Biochemist: What is the target, and where does the binder sit on it?

Structural biologist: It is a transport-associated OB type 1 domain-containing protein from Desulfurella, possibly just one domain of it. The binder, a nanobody, sits against a stretch of strands and a neighboring loop. Every structure and every effect on binding we discuss is a computational prediction rather than a measurement.

Biochemist: The target sequence is: MIINEIEGVLENTEFSNGVYFFEVNVKGDTFFILQLQNGCDKLNTVKLRFRENDVSIAKNAISEISISNIHKAIVKSIENGHLLARIELLYKGHLIYSLVTNKSLKKLNIKVNDEVYFLVKAISIEVLCE

The starting nanobody is: EVQLVESGGGLVQPGGSLTLSCAASGFTFSVNAFAWYRQAPGKKRELVAGILINGNAMYMDSVKGRFTISRDNAKNSVYLQMNSLRAEDTAVYYCATDTNGGRITVGGDYDLWGQGTLVTVSS

Here is the predicted structure of the unmutated complex.
Amino acid sequence: MIINEIEGVLENTEFSNGVYFFEVNVKGDTFFILQLQNGCDKLNTVKLRFRENDVSIAKNAISEISISNIHKAIVKSIENGHLLARIELLYKGHLIYSLVTNKSLKKLNIKVNDEVYFLVKAISIEVLCE
Amino acid sequence: EVQLVESGGGLVQPGGSLTLSCAASGFTFSVNAFAWYRQAPGKKRELVAGILINGNAMYMDSVKGRFTISRDNAKNSVYLQMNSLRAEDTAVYYCATDTNGGRITVGGDYDLWGQGTLVTVSS
């Protein structure tokens, strides 16, 4: 299991009703994070962590969906297993991994060098402040 | 009247200490997050520290370990204790909040700001 880690700058934070909300800028894109525990005492640079199995792929833009983090990336490589496929994405100089079923990969007809969207729920991302 | 009033600025030598105060009036203090910003001559205003409604404090890297933000809900006040001051800490310091919000933002799009208090760190 691969855990993705990317760096960004904390731009907004809020605490309400036991929930922390973060907005993090990653080279011009905003990521949204909801975290039930562990505040953050760092205002500048933070790390975002999310598991490869929490990353979904869409071939086209989707606007009416509850997933808050939707960003473009380029498919760099595809590693096929029997039931699962790992997709390696190039995203603003970061490598991001998505684990999908082989059925989904074939249905979407995703190829190396395709531009795709990756999707991650706000609650699936952890903010690391140190 | 809804306002924030900073005080406590002044001239201090490098390595010295100052405490800034921000007195709030005209709104419900305990449900707001507060931030300290600073602006040095010729530079953009930058977020220094923030404090959430639950009391959790946040700091920019260059002041972490030297500055402490705190709040006293009974006195409707926010404080910034500044220790081990350096020449680069010279700036006008501002207190800010959203009157209807509990968030801290880096961009500084708050609806309420104080007038500022000057801190000069010089030998």

Numbering runs sequentially along each chain, without an antibody scheme. How do the two meet?

Structural biologist: The nanobody's CDR3 forms backbone hydrogen bonds with the target strand carrying Glu11 and Thr13. CDR2 covers target Phe15 and Tyr20 and pairs with the loop at Asp41 and Leu43. From the framework, Leu47 touches target Leu43 and Lys64 forms a salt bridge with target Asp41. This design is our initial running best.

Biochemist: What does p.Leu52Ser do in the nanobody's CDR2?

Structural biologist: It is predicted to be very harmful. Leu52 rests against target Thr13, Glu14, Phe15 and Tyr20. The serine design has no reliable placement, so its contacts are unknown, but a small polar group probably cannot cover that partly aromatic patch.

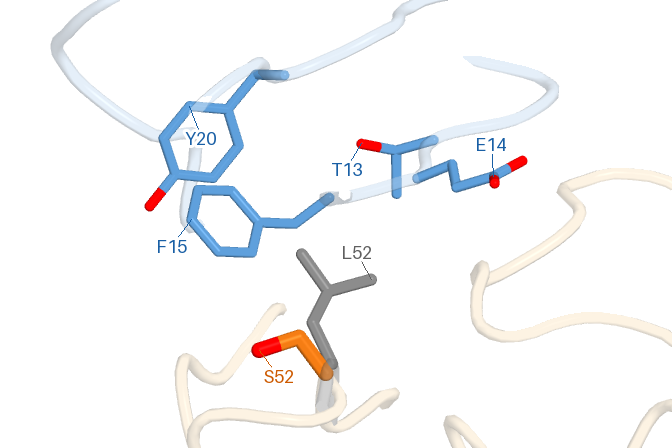
The p.Leu52Ser variant is laid onto the earlier pose near target Thr13, Glu14, Phe15 and Tyr20, with the old side chain gray, the new one orange and target residues blue. These views use one predicted model apiece and draw its polar contacts as dashes; the description keeps to bonds found in a majority of the models.

Biochemist: And p.Ala57His, in the same loop?

Structural biologist: That too is predicted to be very harmful. Ala57 only grazes target Cys40 and Asp41, and with histidine the complex cannot be modelled with confidence. The position may have little room for a ring.

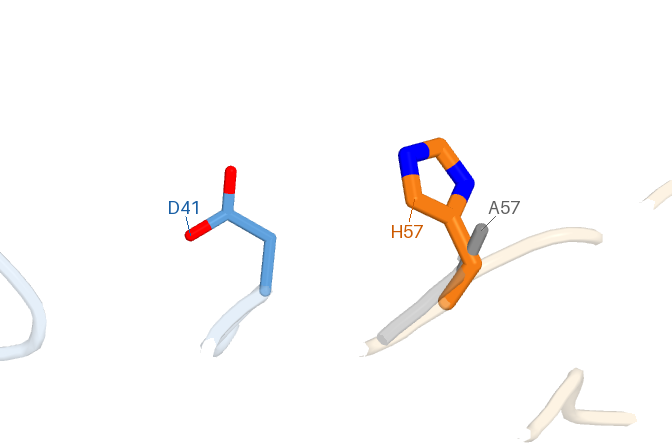
The p.Ala57His variant is laid onto the earlier pose beside target Asp41.

Biochemist: What about p.Ala33Phe in CDR1?

Structural biologist: The prediction is that it is severely harmful. Ala33 makes no consistent contact with the target, and the phenylalanine design finds no dependable pose. Contacts don't explain this, though the added bulk might disturb the nanobody's own loops.

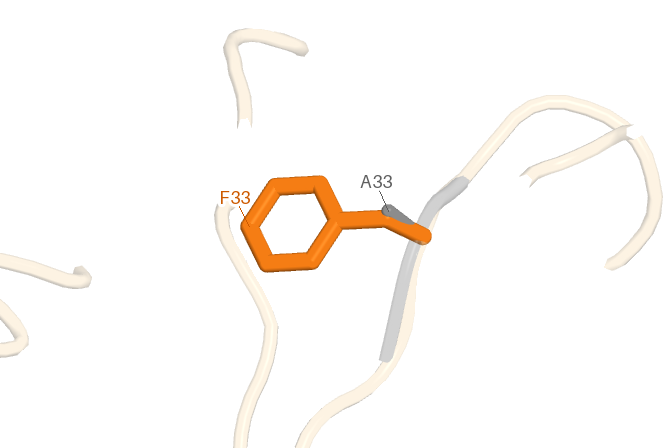
The p.Ala33Phe variant is laid onto the earlier pose, with no target residue near enough to draw.

Biochemist: How does p.Val106Tyr fare in CDR3?

Structural biologist: It is predicted to be helpful, and this design becomes the running best. Like valine, the tyrosine lies against target Glu11 and pairs with its backbone. Next door, binder Thr105 trades its hydrogen bond to target Asn12 for simple packing. The larger side chain may cover more surface, but these contacts don't clearly account for the gain.

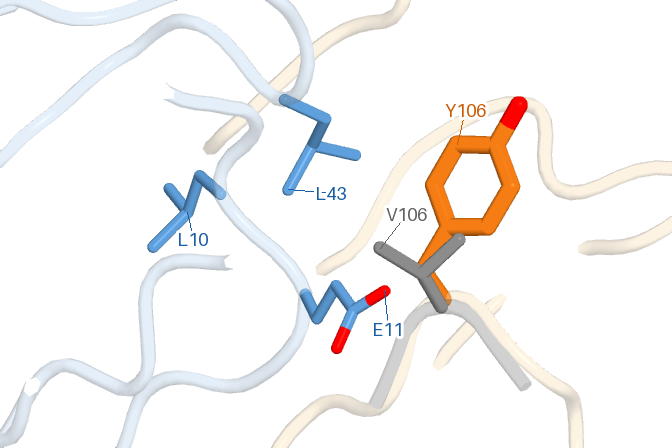
A close-up shows p.Val106Tyr with target Leu10, Glu11 and Leu43.

Biochemist: With Tyr106 in place, what comes of p.Asn56Phe?

Structural biologist: This substitution is predicted to be helpful and is carried forward. Asn56, in CDR2, hydrogen-bonds to target Tyr20, whereas phenylalanine lies across Tyr20, Cys40 and Asp41. A ring spanning strand and loop plausibly outweighs the polar bond. Elsewhere, binder Thr105 and Tyr106 gain hydrogen bonds to target Asn12 and Thr13, while binder Met58, Met60 and Asp61 lose packing against target Cys40, Leu43 and Asn44, respectively.

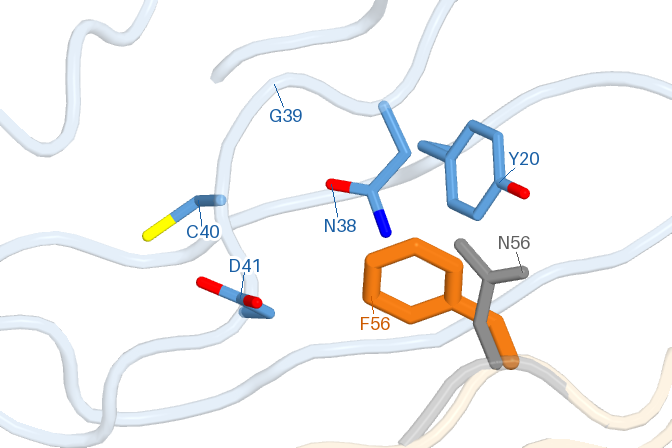
Target Tyr20, Asn38, Gly39, Cys40 and Asp41 are drawn around p.Asn56Phe.

Biochemist: What happens with p.Met58Gln, also in CDR2?

Structural biologist: It is predicted to be harmful, so methionine stays. Met58 contacts target Thr13, Asp41 and Leu43. Glutamine keeps those contacts and adds hydrogen bonds to Thr13 and the backbone of target Cys40. Presumably those bonds don't repay the cost of taking an amide out of water and setting it beside a leucine.

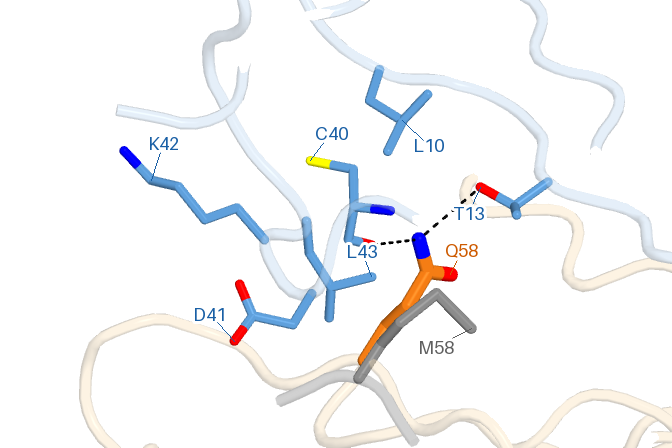
The view shows p.Met58Gln among target Thr13, Cys40, Asp41 and Leu43.

Biochemist: And a larger residue at binder position 52, p.Leu52Trp?

Structural biologist: Tryptophan is predicted to be very harmful. Leucine's fit against target Thr13, Glu14, Phe15 and Tyr20 gives way to a complex too uncertain to interpret. Taken with serine, this suggests that size and shape matter as well as hydrophobicity.

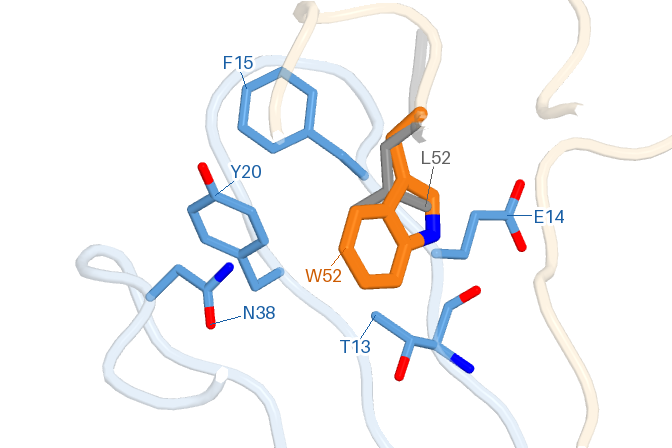
The p.Leu52Trp variant is laid onto the earlier pose near target Thr13, Glu14, Phe15, Tyr20 and Asn38.

Biochemist: Back in CDR3, what does p.Thr105Tyr do?

Structural biologist: It is predicted to be harmful. Threonine hydrogen-bonds to target Asn12, while tyrosine only leans on it, and binder Tyr106 loses its bond to target Thr13. Binder Arg103 gains a salt bridge with target Glu14 and contacts with Asn12 and Phe21, but these apparently don't compensate.

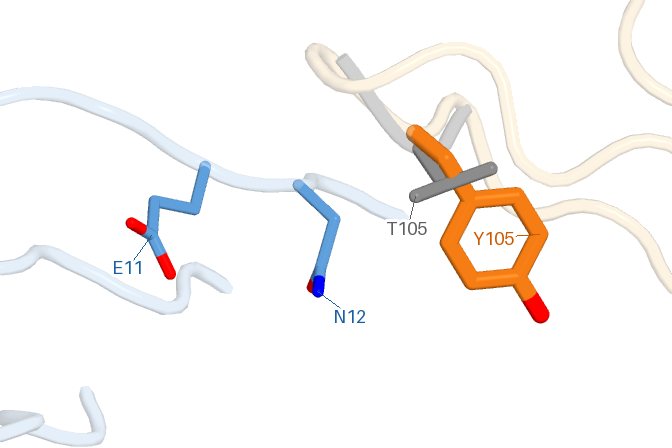
A close-up shows p.Thr105Tyr beside target Glu11 and Asn12.

Biochemist: What about changing binder position 106 again, with p.Tyr106His?

Structural biologist: Histidine is predicted to be helpful, giving a running best with Phe56 and His106. At this stage tyrosine touches target Leu10, Glu11, Thr13 and Leu43 and hydrogen-bonds to Thr13. Histidine keeps the packing and backbone pairing with Glu11, and replaces the rest with hydrogen bonds to the backbones of Leu10 and Leu43. Its compact polar ring seems suited to linking strand and loop. Binder Tyr59 also regains a backbone bond with target Leu43, and binder Met60 settles against Leu43 and Asn44, although binder Arg103 eases away from target Glu14.

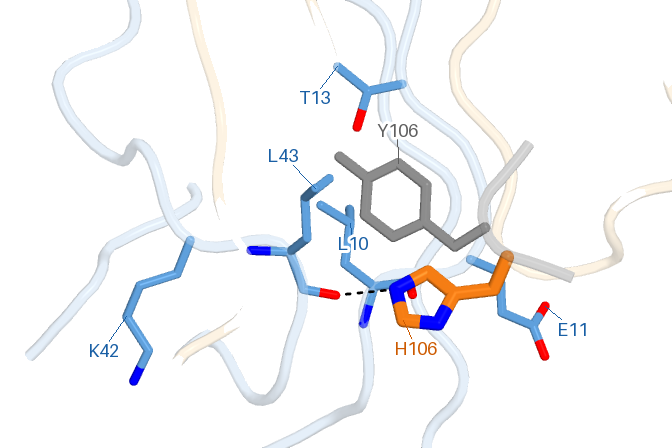
Target Leu10, Glu11, Thr13, Lys42 and Leu43 are drawn around p.Tyr106His.

Biochemist: How does p.Met58Asn compare with that design?

Structural biologist: It is predicted to be strongly harmful. Asparagine still touches target Asp41 and Leu43 and bonds to the Cys40 backbone, but loses methionine's contact with Thr13. Binder Phe56 shifts from target Asn38 to Gly39, and binder Arg103 returns to target Glu14. Both amides thus add hydrogen bonding yet fare worse, and asparagine may suffer more because it is short as well as polar.

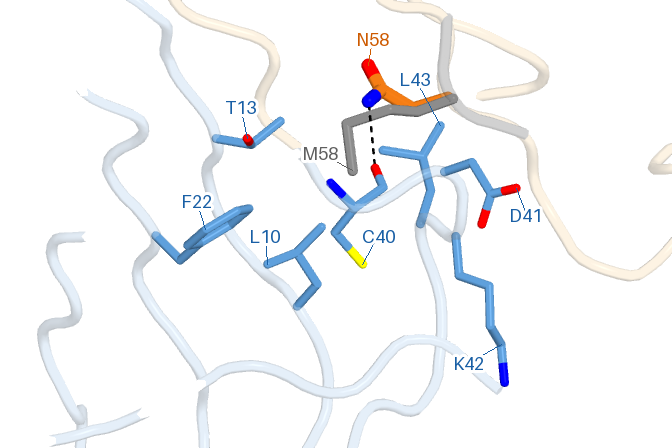
The view shows p.Met58Asn with target Thr13, Phe22, Cys40, Asp41 and Leu43.

Biochemist: What is the effect of p.Ile104Val in CDR3?

Structural biologist: The predicted effect is harmful. Both residues make the same backbone hydrogen bond with target Thr13, so the contacts offer no explanation. Isoleucine's extra carbon may help fill space or support the loop.

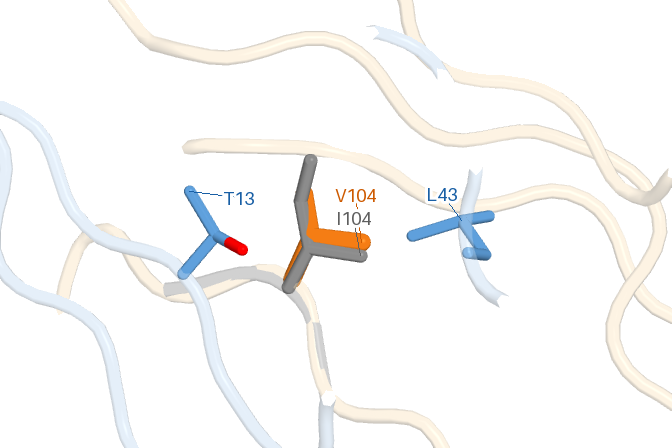
A close-up shows p.Ile104Val with target Thr13 and Leu43.

Biochemist: And its neighbor, p.Arg103Ser?

Structural biologist: That is also predicted to be harmful. Arg103 only brushes target Asn12, Thr13 and Glu14. Serine makes a hydrogen bond to Glu14, but binder Thr105 loses its bond to target Asn12 and merely rests against it. That loss could be responsible, as could removing a positive charge near a glutamate.

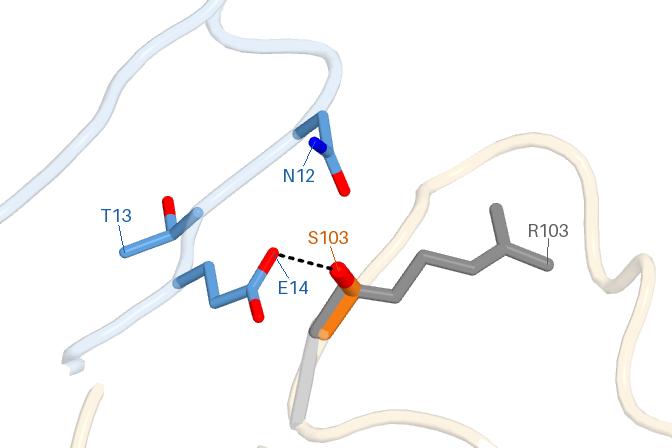
Target Asn12, Thr13 and Glu14 are drawn beside p.Arg103Ser.

Biochemist: What does p.Ile104Tyr give?

Structural biologist: A change predicted to be very harmful. Isoleucine pairs with the backbone of target Thr13, while the tyrosine design cannot be placed reliably. Since the smaller valine also loses ground, the position seems to favor isoleucine's particular size and shape.

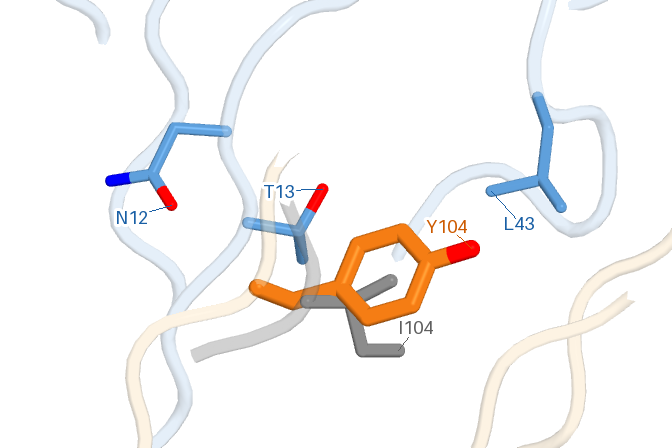
The view shows p.Ile104Tyr with target Asn12, Thr13 and Leu43.

Biochemist: How does p.Leu52Ser behave now that Phe56 and His106 are present?

Structural biologist: It is again predicted to be very harmful, this time with an interpretable pose. Where leucine covers target Thr13, Glu14, Phe15 and Tyr20, serine just skims Phe15. Binder Ile53 also loses its contact with Phe15, and binder Asn54 and Thr105 lose their hydrogen bonds to target Tyr20 and Asn12. Leucine's fit appears to hold other parts of the interface in place.

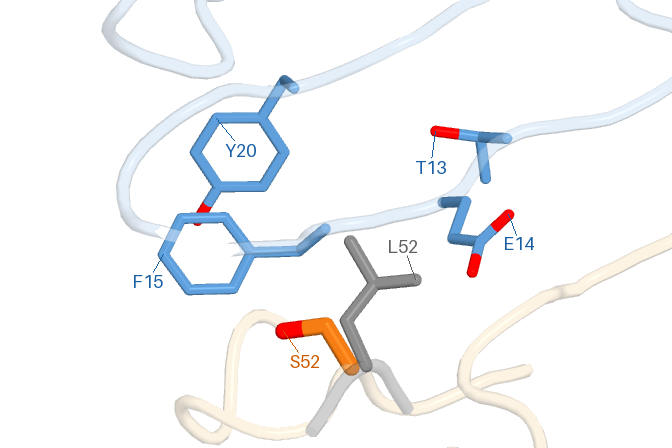
A close-up shows p.Leu52Ser with target Thr13, Glu14, Phe15 and Tyr20.

Biochemist: What about p.Ala57Tyr?

Structural biologist: Tyrosine there is predicted to be severely harmful. Ala57 has only a glancing contact with target Asp41, and the new design yields no trustworthy pose. As with histidine, a ring may distort CDR2, although the contacts cannot show that.

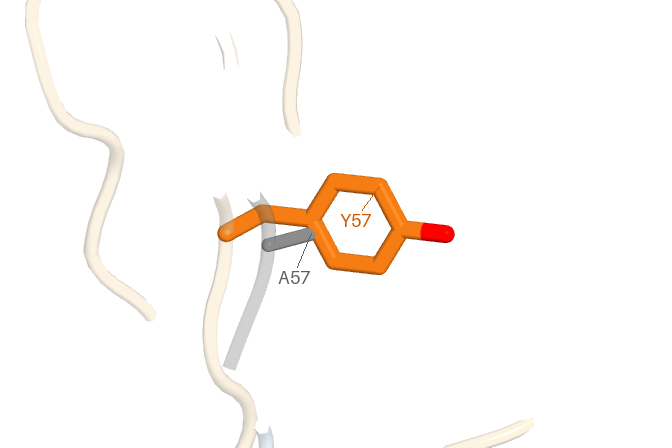
The p.Ala57Tyr substitution is shown with no target residue near enough to draw.

Biochemist: And p.Leu52Lys?

Structural biologist: It is predicted to be very harmful. Leucine's partners include target Glu14, which might seem to invite a positive charge, but also Thr13 and the rings of Phe15 and Tyr20. The lysine design has no convincing placement, perhaps because it would bury a charge where a compact nonpolar group fits.

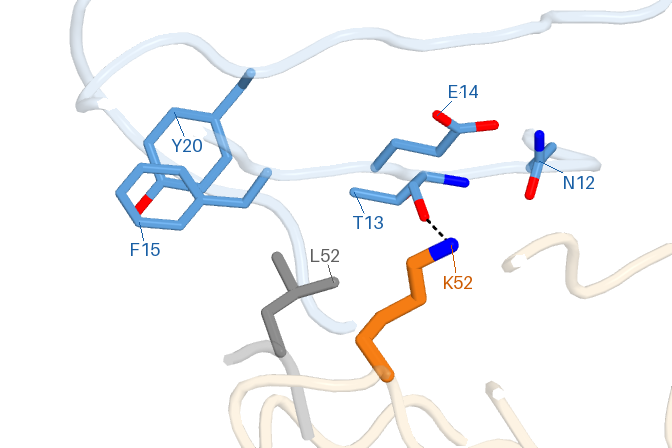
Target Asn12, Thr13, Glu14, Phe15 and Tyr20 are drawn around p.Leu52Lys.

Biochemist: What does p.Phe56Tyr do?

Structural biologist: Adding that hydroxyl is predicted to be strongly harmful, so phenylalanine stays. Both rings contact target Tyr20, Cys40 and Asp41, but tyrosine touches Gly39 in place of Asn38 and hydrogen-bonds to the Cys40 backbone. The hydroxyl may displace the ring or be costly to bury, though such modest contact changes don't explain so large an effect.

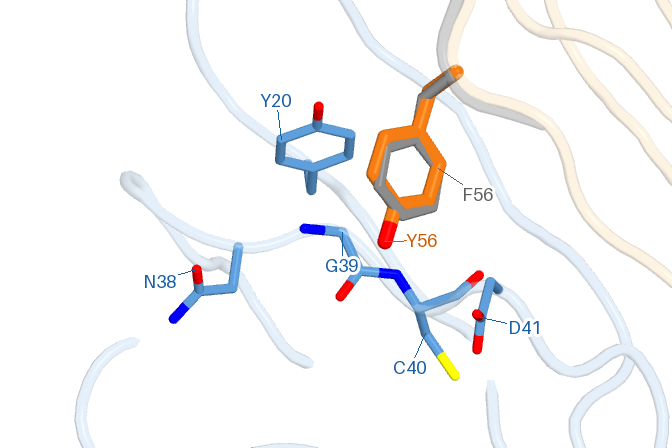
The view shows p.Phe56Tyr with target Tyr20, Asn38, Gly39, Cys40 and Asp41.

Biochemist: Which design is best overall?

Structural biologist: The one carrying p.Asn56Phe + p.Val106His relative to the start. It is predicted to be far better than the starting nanobody, and its interface is modelled with confidence.

Its sequence is: EVQLVESGGGLVQPGGSLTLSCAASGFTFSVNAFAWYRQAPGKKRELVAGILINGFAMYMDSVKGRFTISRDNAKNSVYLQMNSLRAEDTAVYYCATDTNGGRITHGGDYDLWGQGTLVTVSS

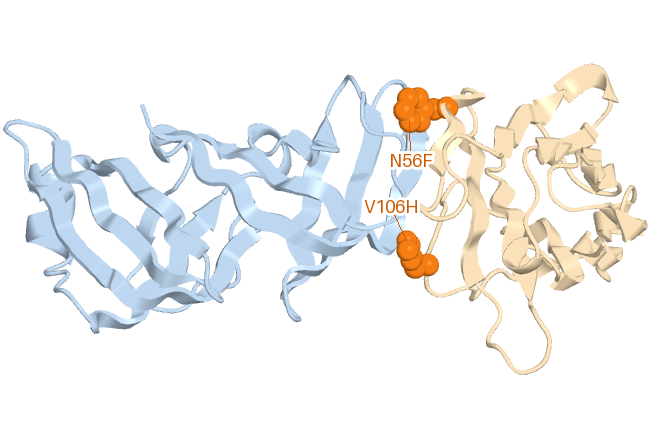
The whole final complex is shown with the target pale blue, the binder pale orange and the side chains that differ from the start as orange spheres.

Biochemist: So what does this target want from a binder?

Structural biologist: The predictions favor backbone pairing at both strand and loop, with closely fitted nonpolar side chains alongside. Binder Ile104 and His106 pair with target Thr13 and Glu11, and binder Tyr59 with target Asp41 and Leu43. Tyr59 and the framework contacts are never varied, so their side-chain preferences remain open.

In CDR2, the predictions favor leucine at 52 against target Phe15 and Tyr20, phenylalanine at 56 between Tyr20 and the loop, and methionine at 58 reaching from target Thr13 to Leu43. In CDR3, they favor arginine at 103, isoleucine at 104, threonine at 105 to bond with target Asn12, and histidine at 106 to bond with the target's backbone.

They disfavor rings at binder positions 33 and 57, a small, bulky or charged replacement at 52, resizing 104, amides at 58 and a hydroxyl on the ring at 56. At those last two positions, a nonpolar fit is predicted to be worth more than an added hydrogen bond.